The target is an AsnC/Lrp-family transcription regulator protein containing a ligand-binding domain, and the chain used here may be just one domain of it. The site combines a helical face, a neighbouring β-strand and the loop between them, and the binder is a 121-residue nanobody.

Target sequence: MVKSCILVNCKLLKTKKVVDLAKKQPGVKQVFPVHGRWDIAISTDDLDLKSIAEIGMTIYKAEGVEIVETLVGYPEG

Starting nanobody: QVQLVESGGALVQPGGSLRLSCAASGFTVRDNFLRWYRQAPGKEREWVAYIFLDPDDTSYEDSVKGRFTISRDDARNTVYLQMNSLKPEDTAVYYCAKLYVNPYRMRADSWGQGTQVTVSS

Co-folded model of the target and the binder:
């Protein structure tokens, strides 16, 4: 099981809807809109890779979502 | 080489129907995710319809639900957008896009040149 950070670009007017959707996904720890290259940042609890991928796909299906990029943590030792 | 060629755009009256086609080469539509996008004059490009690996796994923007249907023909390597009950606000250039999708990255990465749809009396 690993930690992850899921980064989302979406239409500005859809940000709240996407945040609300992300908060409902099992294993999501925090969801917050951000400024910069990305629009939303999502952190997860320790999950298996399949669960992390399913969250990303569910978000990508949402109206207004353009890009999803997932950063998968790896153990440091 | 990945190519996407849209066709079927036309001038139609409100309430009319059109079917757009997106002929793909350099990849198989069966093994890839595709979207239709549209861009109206002076507006940002927006996605309107989605098709996943399972052809029954589709998604639509709210303003087109019940009126537009995305489908594909694996033998012809082509994706379609059936547009019914067309309205003036559907006037746009319609683009087909191939999505790059793996478990950790999802985005449109290849586009067609677009086909013009105009809905006006």
């Amino acid at each position: 099981m690993v930690k992850s950070c899921i980064l989302v670009n979406c239409k500005l007017l859809k940000t709240k809807k996407v945040v609300d959707l992300a908060k409902k996904q099992p294993g999501v720890k925090q969801v917050f809109p951000v400024h910069g290259r990305w629009d939303i940042a999502i952190s997860t609890d320790d999950l298996d890779l399949k669960s992390i991928a399913e969250i990303g796909m569910t978000i990508y299906k949402a109206e207004g979502v353009e890009i999803v990029e997932t950063l998968v943590g790896y153990p440091e030792g | 080489q990945v190519q996407l060629v849209e066709s079927g755009g036309a001038l139609v009256q409100p309430g009319g129907s059109l079917r757009l086609s997106c002929a793909a080469s350099g990849f198989t539509v069966r093994d890839n995710f595709l979207r239709w996008y549209r861009q109206a004059p002076g507006k940002e490009r927006e996605w309107v319809a989605y098709i996943f690996l399972d052809p029954d796994d589709t998604s639509y923007e709210d303003s087109v639900k019940g009126r537009f249907t995305i489908s594909r023909d694996d033998a012809r390597n082509t994706v379609y957008l059936q547009m019914n009950s067309l309205k003036p606000e559907d006037t746009a250039v319609y683009y087909c896009a191939k999505l790059y999708v793996n478990p950790y990255r999802m985005r449109a990465d290849s586009w067609g040149q677009g086909t013009q749809v105009t809905v006006s009396s």

All structures and outcomes here are computed, with effects read from comparisons of predicted interfaces, and none is measured.

In the starting model, the nanobody's CDR3 runs along the target strand, with Tyr104 and Met106 pairing backbone to backbone with target Thr70 and Val68. Target Tyr60, on the helix, is surrounded by binder Arg35, Tyr50, Leu99 and Met106. Further out, binder Glu44, Asp57 and Asp62 form salt bridges with target Lys11, Lys61 and Lys17, respectively. Each trial edits the reference, meaning the best design so far, which is initially this one.

In trial 1, if p.Arg35Pro + p.Ser59Pro is made, binding is likely to be far poorer. In the reference, Arg35 of CDR1 hydrogen-bonds to the backbone of target Tyr60 and Val65, lies against Tyr60 and pairs with Glu66, while Ser59 of CDR2 only grazes target Lys61. The variant cannot be placed reliably on the target. Proline offers none of arginine's hydrogen-bond donors, and either proline could also distort the nanobody's backbone.

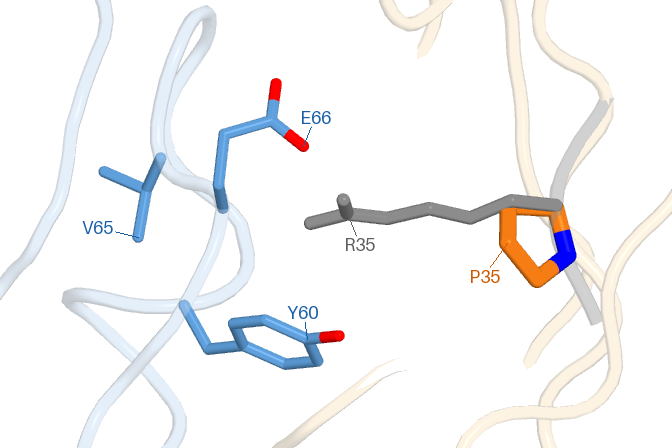
The p.Arg35Pro edit, laid onto the reference pose beside target Tyr60, Val65 and Glu66, with the old side chain gray, the new one orange and target residues blue. Each close-up shows one of several predicted models, with close polar atoms joined by dashes; the text goes by what most predictions agree on, which may be fewer bonds.

In trial 2, p.Phe52Pro + p.Tyr104Phe likely favors complex formation. Phe52 of CDR2 rested on target Met57 and Lys61, whereas proline makes no consistent contact. Binder Phe104 keeps the tyrosine's contacts with target Thr70 and Val72 and adds Leu49, Ile52 and Ala53, a nonpolar patch that plausibly suits a ring without a hydroxyl. Elsewhere, binder Arg35 loses its salt bridge, and Tyr50 and Arg107 lose hydrogen bonds to target Tyr60. Neither edit can be credited alone, and both pass into the reference.

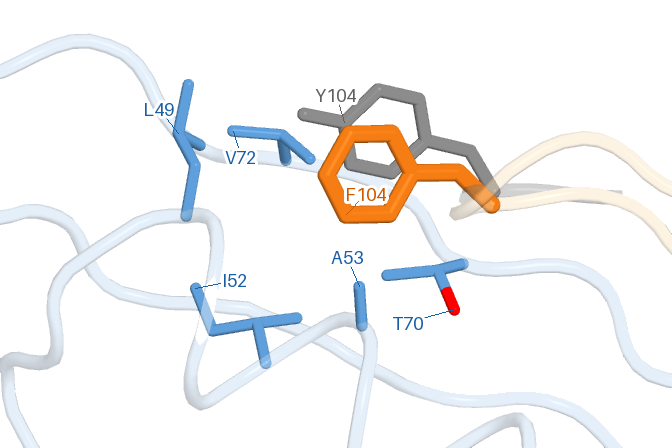
The p.Tyr104Phe edit with target Leu49, Ile52, Ala53, Thr70 and Val72.

With this reference as the baseline, p.Arg35Glu + p.Phe104Met in trial 3 sharply lowers predicted affinity. No dependable pose emerges, so we can reason only from the old contacts. Glutamate cannot donate the hydrogen bonds that Arg35 gives the target backbone, and it brings negative charge near target Glu66. Methionine also replaces a rigid ring with a flexible chain on the nonpolar patch.

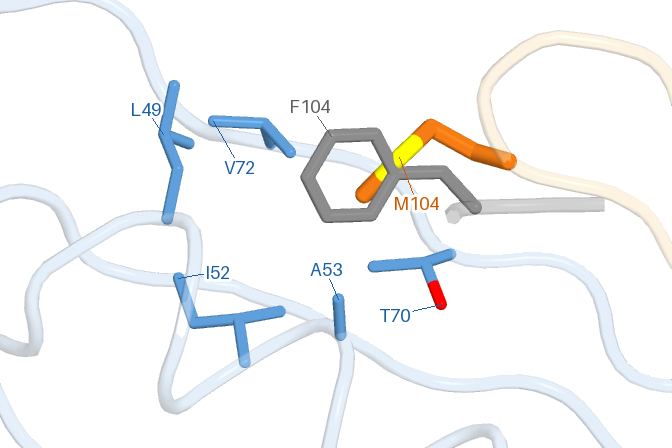
The p.Phe104Met edit with target Leu49, Ile52, Ala53, Thr70 and Val72.

For trial 4, modelling suggests that p.Pro103Leu + p.Met106Leu greatly loosens binding. Binder Pro103 only brushes target Ala53, but Met106 fits between helix and strand, against target Gly56, Met57, Tyr60 and Val68. The variant's placement is uncertain. Branched leucine may fit badly where slender methionine lies, although losing proline's constraint on the loop could also matter.

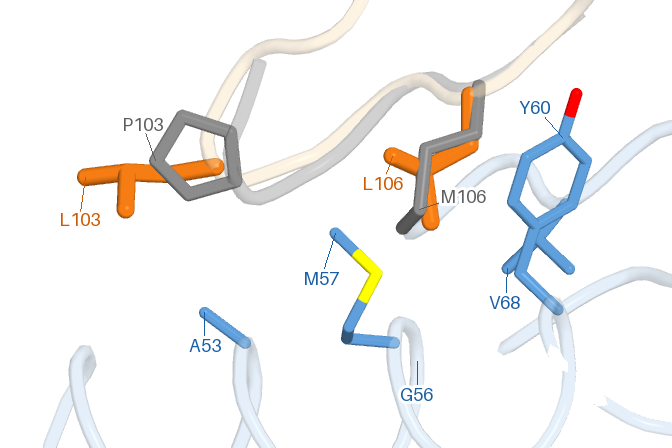
The p.Pro103Leu + p.Met106Leu edits with target Ala53, Gly56, Met57, Tyr60 and Val68.

If p.Ser59Glu + p.Met106Tyr is made, as in trial 5, binding is likely to be much weaker. There is no trustworthy complex to inspect. The space over target Gly56 that accepts methionine may be too tight for an aromatic ring. Glutamate at binder position 59 might in principle pair with target Lys61, but its own effect cannot be separated out.

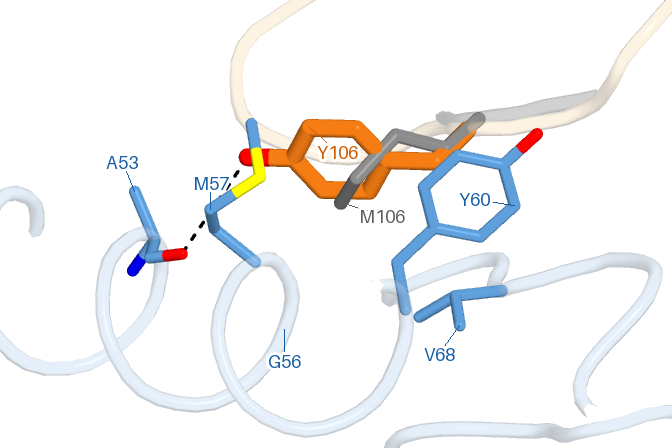
The p.Met106Tyr edit with target Gly56, Met57, Tyr60 and Val68.

In trial 6, p.Phe104Tyr + p.Met106Trp likely disfavors complex formation strongly. The nanobody finds no convincing position on the target. Tyrosine at 104 was compatible with docking in the starting design, so suspicion falls mainly on tryptophan, whose broad indole would have to occupy the methionine's place beside target Tyr60 and Val68.

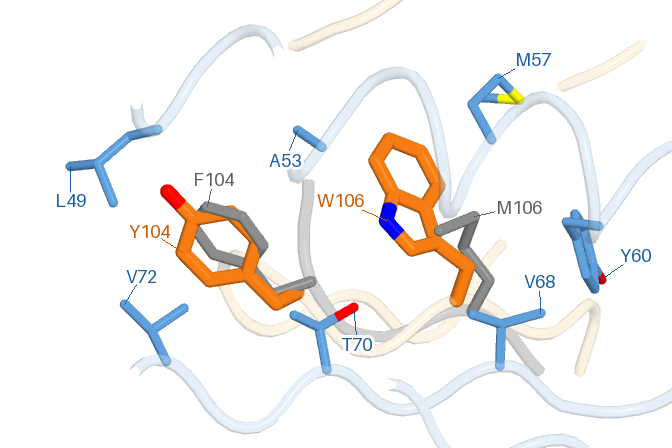
The p.Phe104Tyr + p.Met106Trp edits with target Leu49, Ala53, Met57, Tyr60, Val68, Thr70 and Val72.

Relative to the reference, p.Leu99Lys + p.Arg105Ile in trial 7 is predicted to lower affinity steeply. Binder Leu99 sits against target Tyr60, and Arg105 lightly touches Val68 and Glu69. With no reliable new pose, two explanations remain open: lysine puts a charge into a nonpolar contact, and isoleucine removes a positive charge near target Glu69.

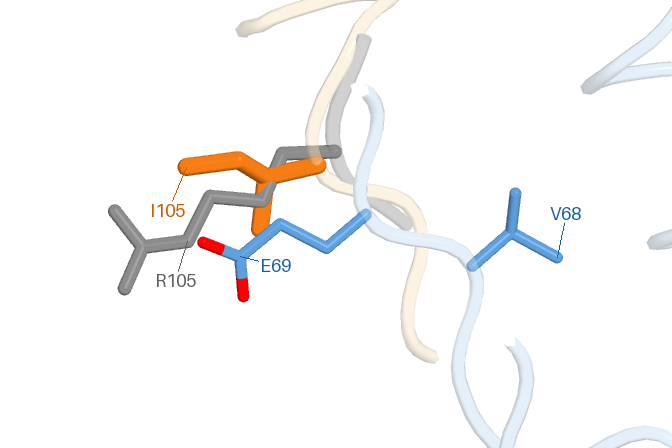
The p.Arg105Ile edit with target Val68 and Glu69.

In trial 8, the prediction is that p.Ser59Asp + p.Phe104Met leaves binding far looser. The variant does not dock convincingly. Methionine may cover target Leu49, Ile52 and Ala53 less well than phenylalanine, and aspartate may be costly to desolvate beside target Lys61 if it cannot reach the amine. The contacts do not really explain so large a drop.

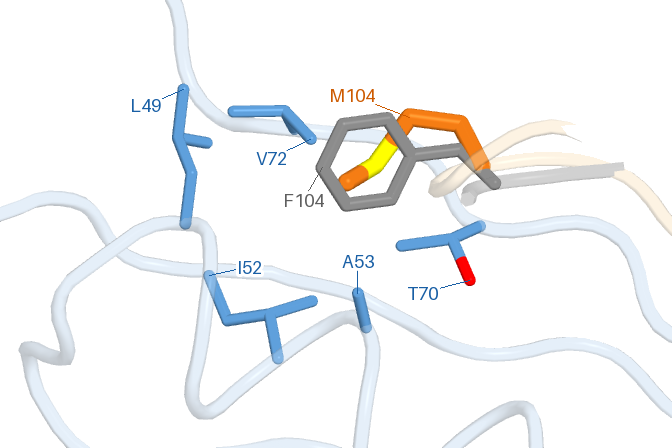
The p.Phe104Met edit beside target Leu49, Ile52, Ala53, Thr70 and Val72.

In trial 9, if p.Phe33Asn + p.Phe104Tyr is made, binding is likely to be better. Phe33 of CDR1 leaned on target Met57, while asparagine has no persistent partner. Binder Tyr104 keeps target Thr70 and Val72 but gives up Leu49, Ile52 and Ala53, and binder Ser59 gains a hydrogen bond to the backbone of target Lys61. That bond may help, but the lost packing makes the gain hard to explain. Both edits are kept, so the reference now differs from the start only in having lost the phenylalanines at 33 and 52.

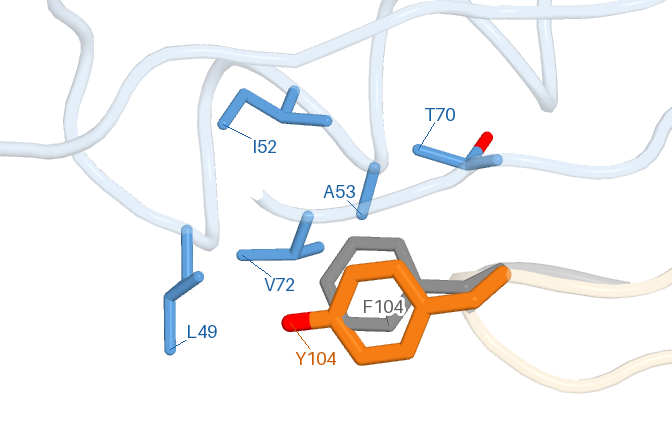
The p.Phe104Tyr edit with target Leu49, Ile52, Ala53, Thr70 and Val72.

In trial 10, p.Pro103Val + p.Tyr104Leu likely promotes complex formation. Valine settles against target Ala53, which proline only skimmed. Leucine loses the contact with target Val72 but retains both the packing and the backbone hydrogen bond with Thr70. Valine's liking for extended backbone may suit a segment that pairs with a strand, though the two edits are not tested apart. Both are carried forward.

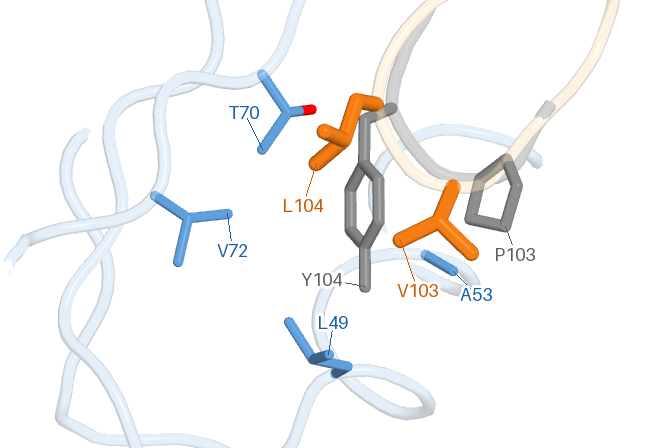
The p.Pro103Val + p.Tyr104Leu edits with target Leu49, Ala53, Thr70 and Val72.

Against the updated reference, p.Tyr50Asp + p.Val103Asp in trial 11 greatly lowers expected affinity. Tyr50 of CDR2 lay across target Tyr60 and Lys61, and Val103 covered Ala53. The variant has no well-defined pose. Both edits put a short carboxylate where a side chain had been packing, which probably costs contact area and makes burial harder.

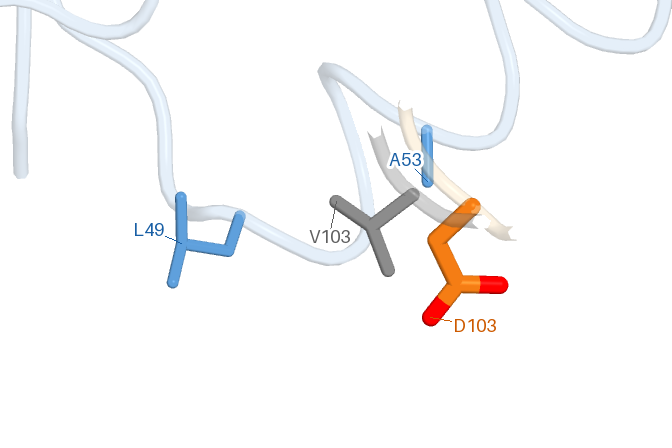
The p.Val103Asp edit with target Leu49 and Ala53.

Modelling of trial 12 suggests that p.Arg35Trp + p.Met106Tyr severely weakens binding. Both original residues touch target Tyr60, and with the two rings in their place no credible complex is found. Tryptophan is unlikely to reproduce arginine's bridge between the backbones of target Tyr60 and Val65, and tyrosine may again crowd the methionine's site.

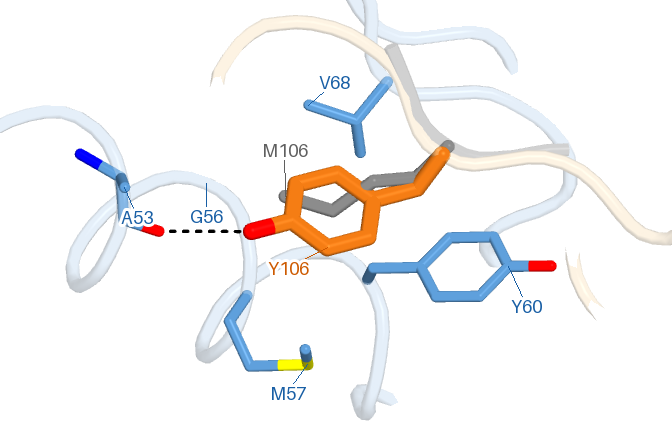
The p.Met106Tyr edit beside target Ala53, Gly56, Met57, Tyr60 and Val68.

If p.Asp57Trp + p.Val103Phe is made, in trial 13, binding is likely to be poorer. Here the complex still holds together in the model. Asp57 of CDR2 packed against target Lys61 and formed a salt bridge with it, whereas tryptophan hardly reaches that lysine. Binder Phe103 contacts target Ala53 as valine did, gaining no partner for its extra bulk. The lost charge pair is the more visible cause, but it is not isolated.

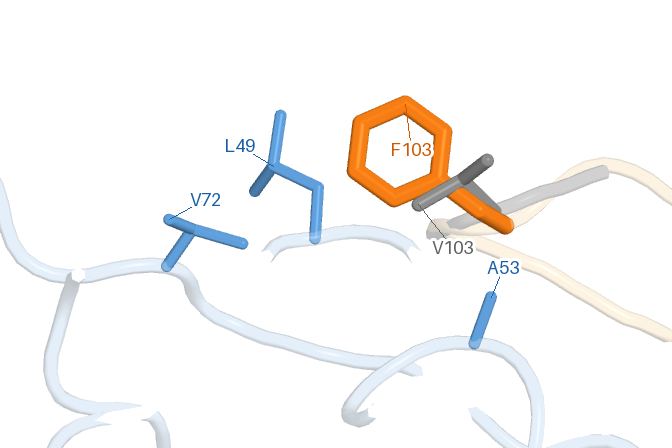
The p.Val103Phe edit with target Leu49, Ala53 and Val72.

In trial 14, p.Asp57Phe + p.Leu104Asp likely works heavily against complex formation. The variant's position is unresolved, but phenylalanine cannot keep the salt bridge to target Lys61. Aspartate at 104 could in principle retain the backbone bond to target Thr70, yet its charge would face a largely nonpolar surface not far from target Glu69.

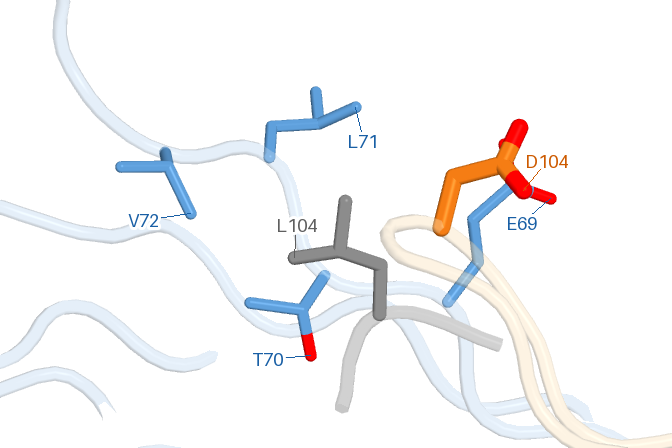
The p.Leu104Asp edit, laid onto the reference pose, with target Glu69, Thr70, Leu71 and Val72.

Compared with the reference, p.Val103Trp + p.Arg105Pro in trial 15 gives much lower computed affinity. Binder Arg105 forms a salt bridge with target Glu69 in this reference, and it lies between the two residues that pair with the target strand. Proline removes the charge and may kink that segment, while tryptophan may be too large over target Ala53. No reliable pose is available to distinguish these effects.

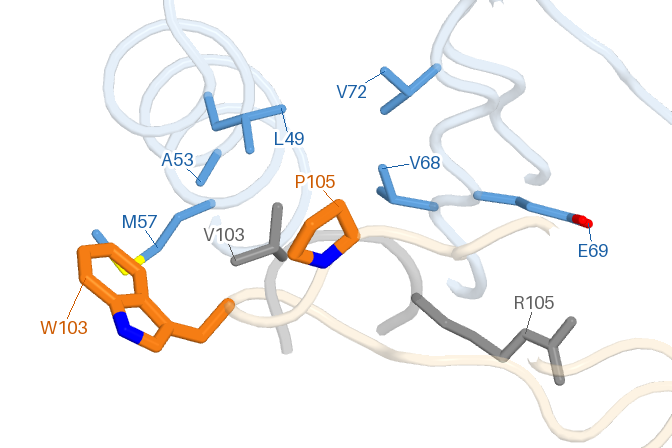
The p.Val103Trp + p.Arg105Pro edits with target Leu49, Ala53, Met57, Val68, Glu69 and Val72.

For trial 16, the model suggests that p.Arg35Lys + p.Ser59Lys loosens binding drastically. The docking becomes uncertain even though position 35 stays positive, which hints that arginine's flat, multi-donor guanidinium matters beyond its charge. However, lysine at 59 also replaces the serine that hydrogen-bonds to target Lys61 and sets two positive side chains close together, so either edit could be responsible.

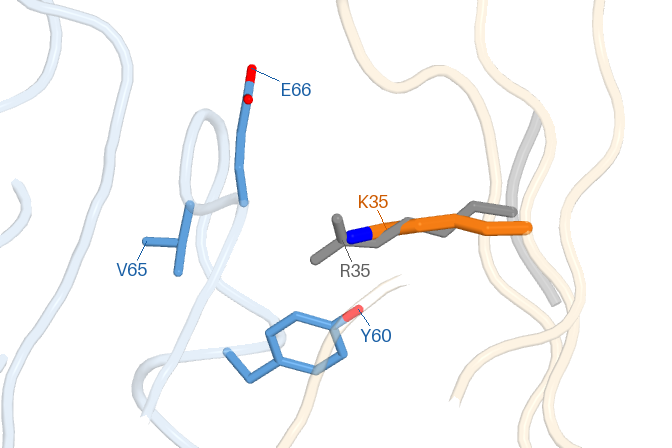
The p.Arg35Lys edit with target Tyr60, Val65 and Glu66.

The best design overall is the one from trial 10, which carries p.Phe33Asn + p.Phe52Pro + p.Pro103Val + p.Tyr104Leu. It is predicted to bind far better than the start, with moderate confidence in the modelled interface.

Final nanobody: QVQLVESGGALVQPGGSLRLSCAASGFTVRDNNLRWYRQAPGKEREWVAYIPLDPDDTSYEDSVKGRFTISRDDARNTVYLQMNSLKPEDTAVYYCAKLYVNVLRMRADSWGQGTQVTVSS

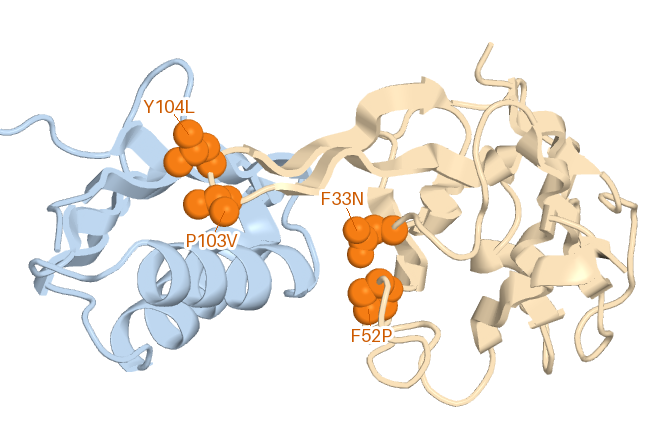
The whole final complex, with the target pale blue, the binder pale orange and the side chains that differ from the start as orange spheres.

For this target, the predictions favor a CDR3 that pairs with the strand at target Val68 and Thr70 through the backbone of binder positions 106 and 104. The preferred side chains are a compact nonpolar valine at 103, an uncharged packing residue at 104 (leucine, phenylalanine or tyrosine), arginine at 105 facing target Glu69, and unbranched methionine at 106. Around target Tyr60 they favor binder Arg35 for its hydrogen bonds to the backbone, with Tyr50 and Leu99 for packing. Target Lys61 is best met by binder Asp57 and a small, neutral Ser59, while binder positions 33 and 52 need no aromatic ring. The framework contacts, including Trp47 on the target loop and the salt bridges to target Lys11 and Lys17, persist but are untested.

The predictions disfavor variants that replace Arg35 or Met106, put charge at positions 50, 59, 99, 103 or 104, trade Asp57 for an aromatic, or introduce proline at 35, 59 or 105. Those with methionine at 104 or a residue larger than valine at 103 also fare poorly. Because every trial pairs two edits, these preferences are inferences, best supported at Arg35 and Met106, where extensive contacts coincide with large predicted losses for every replacement tried.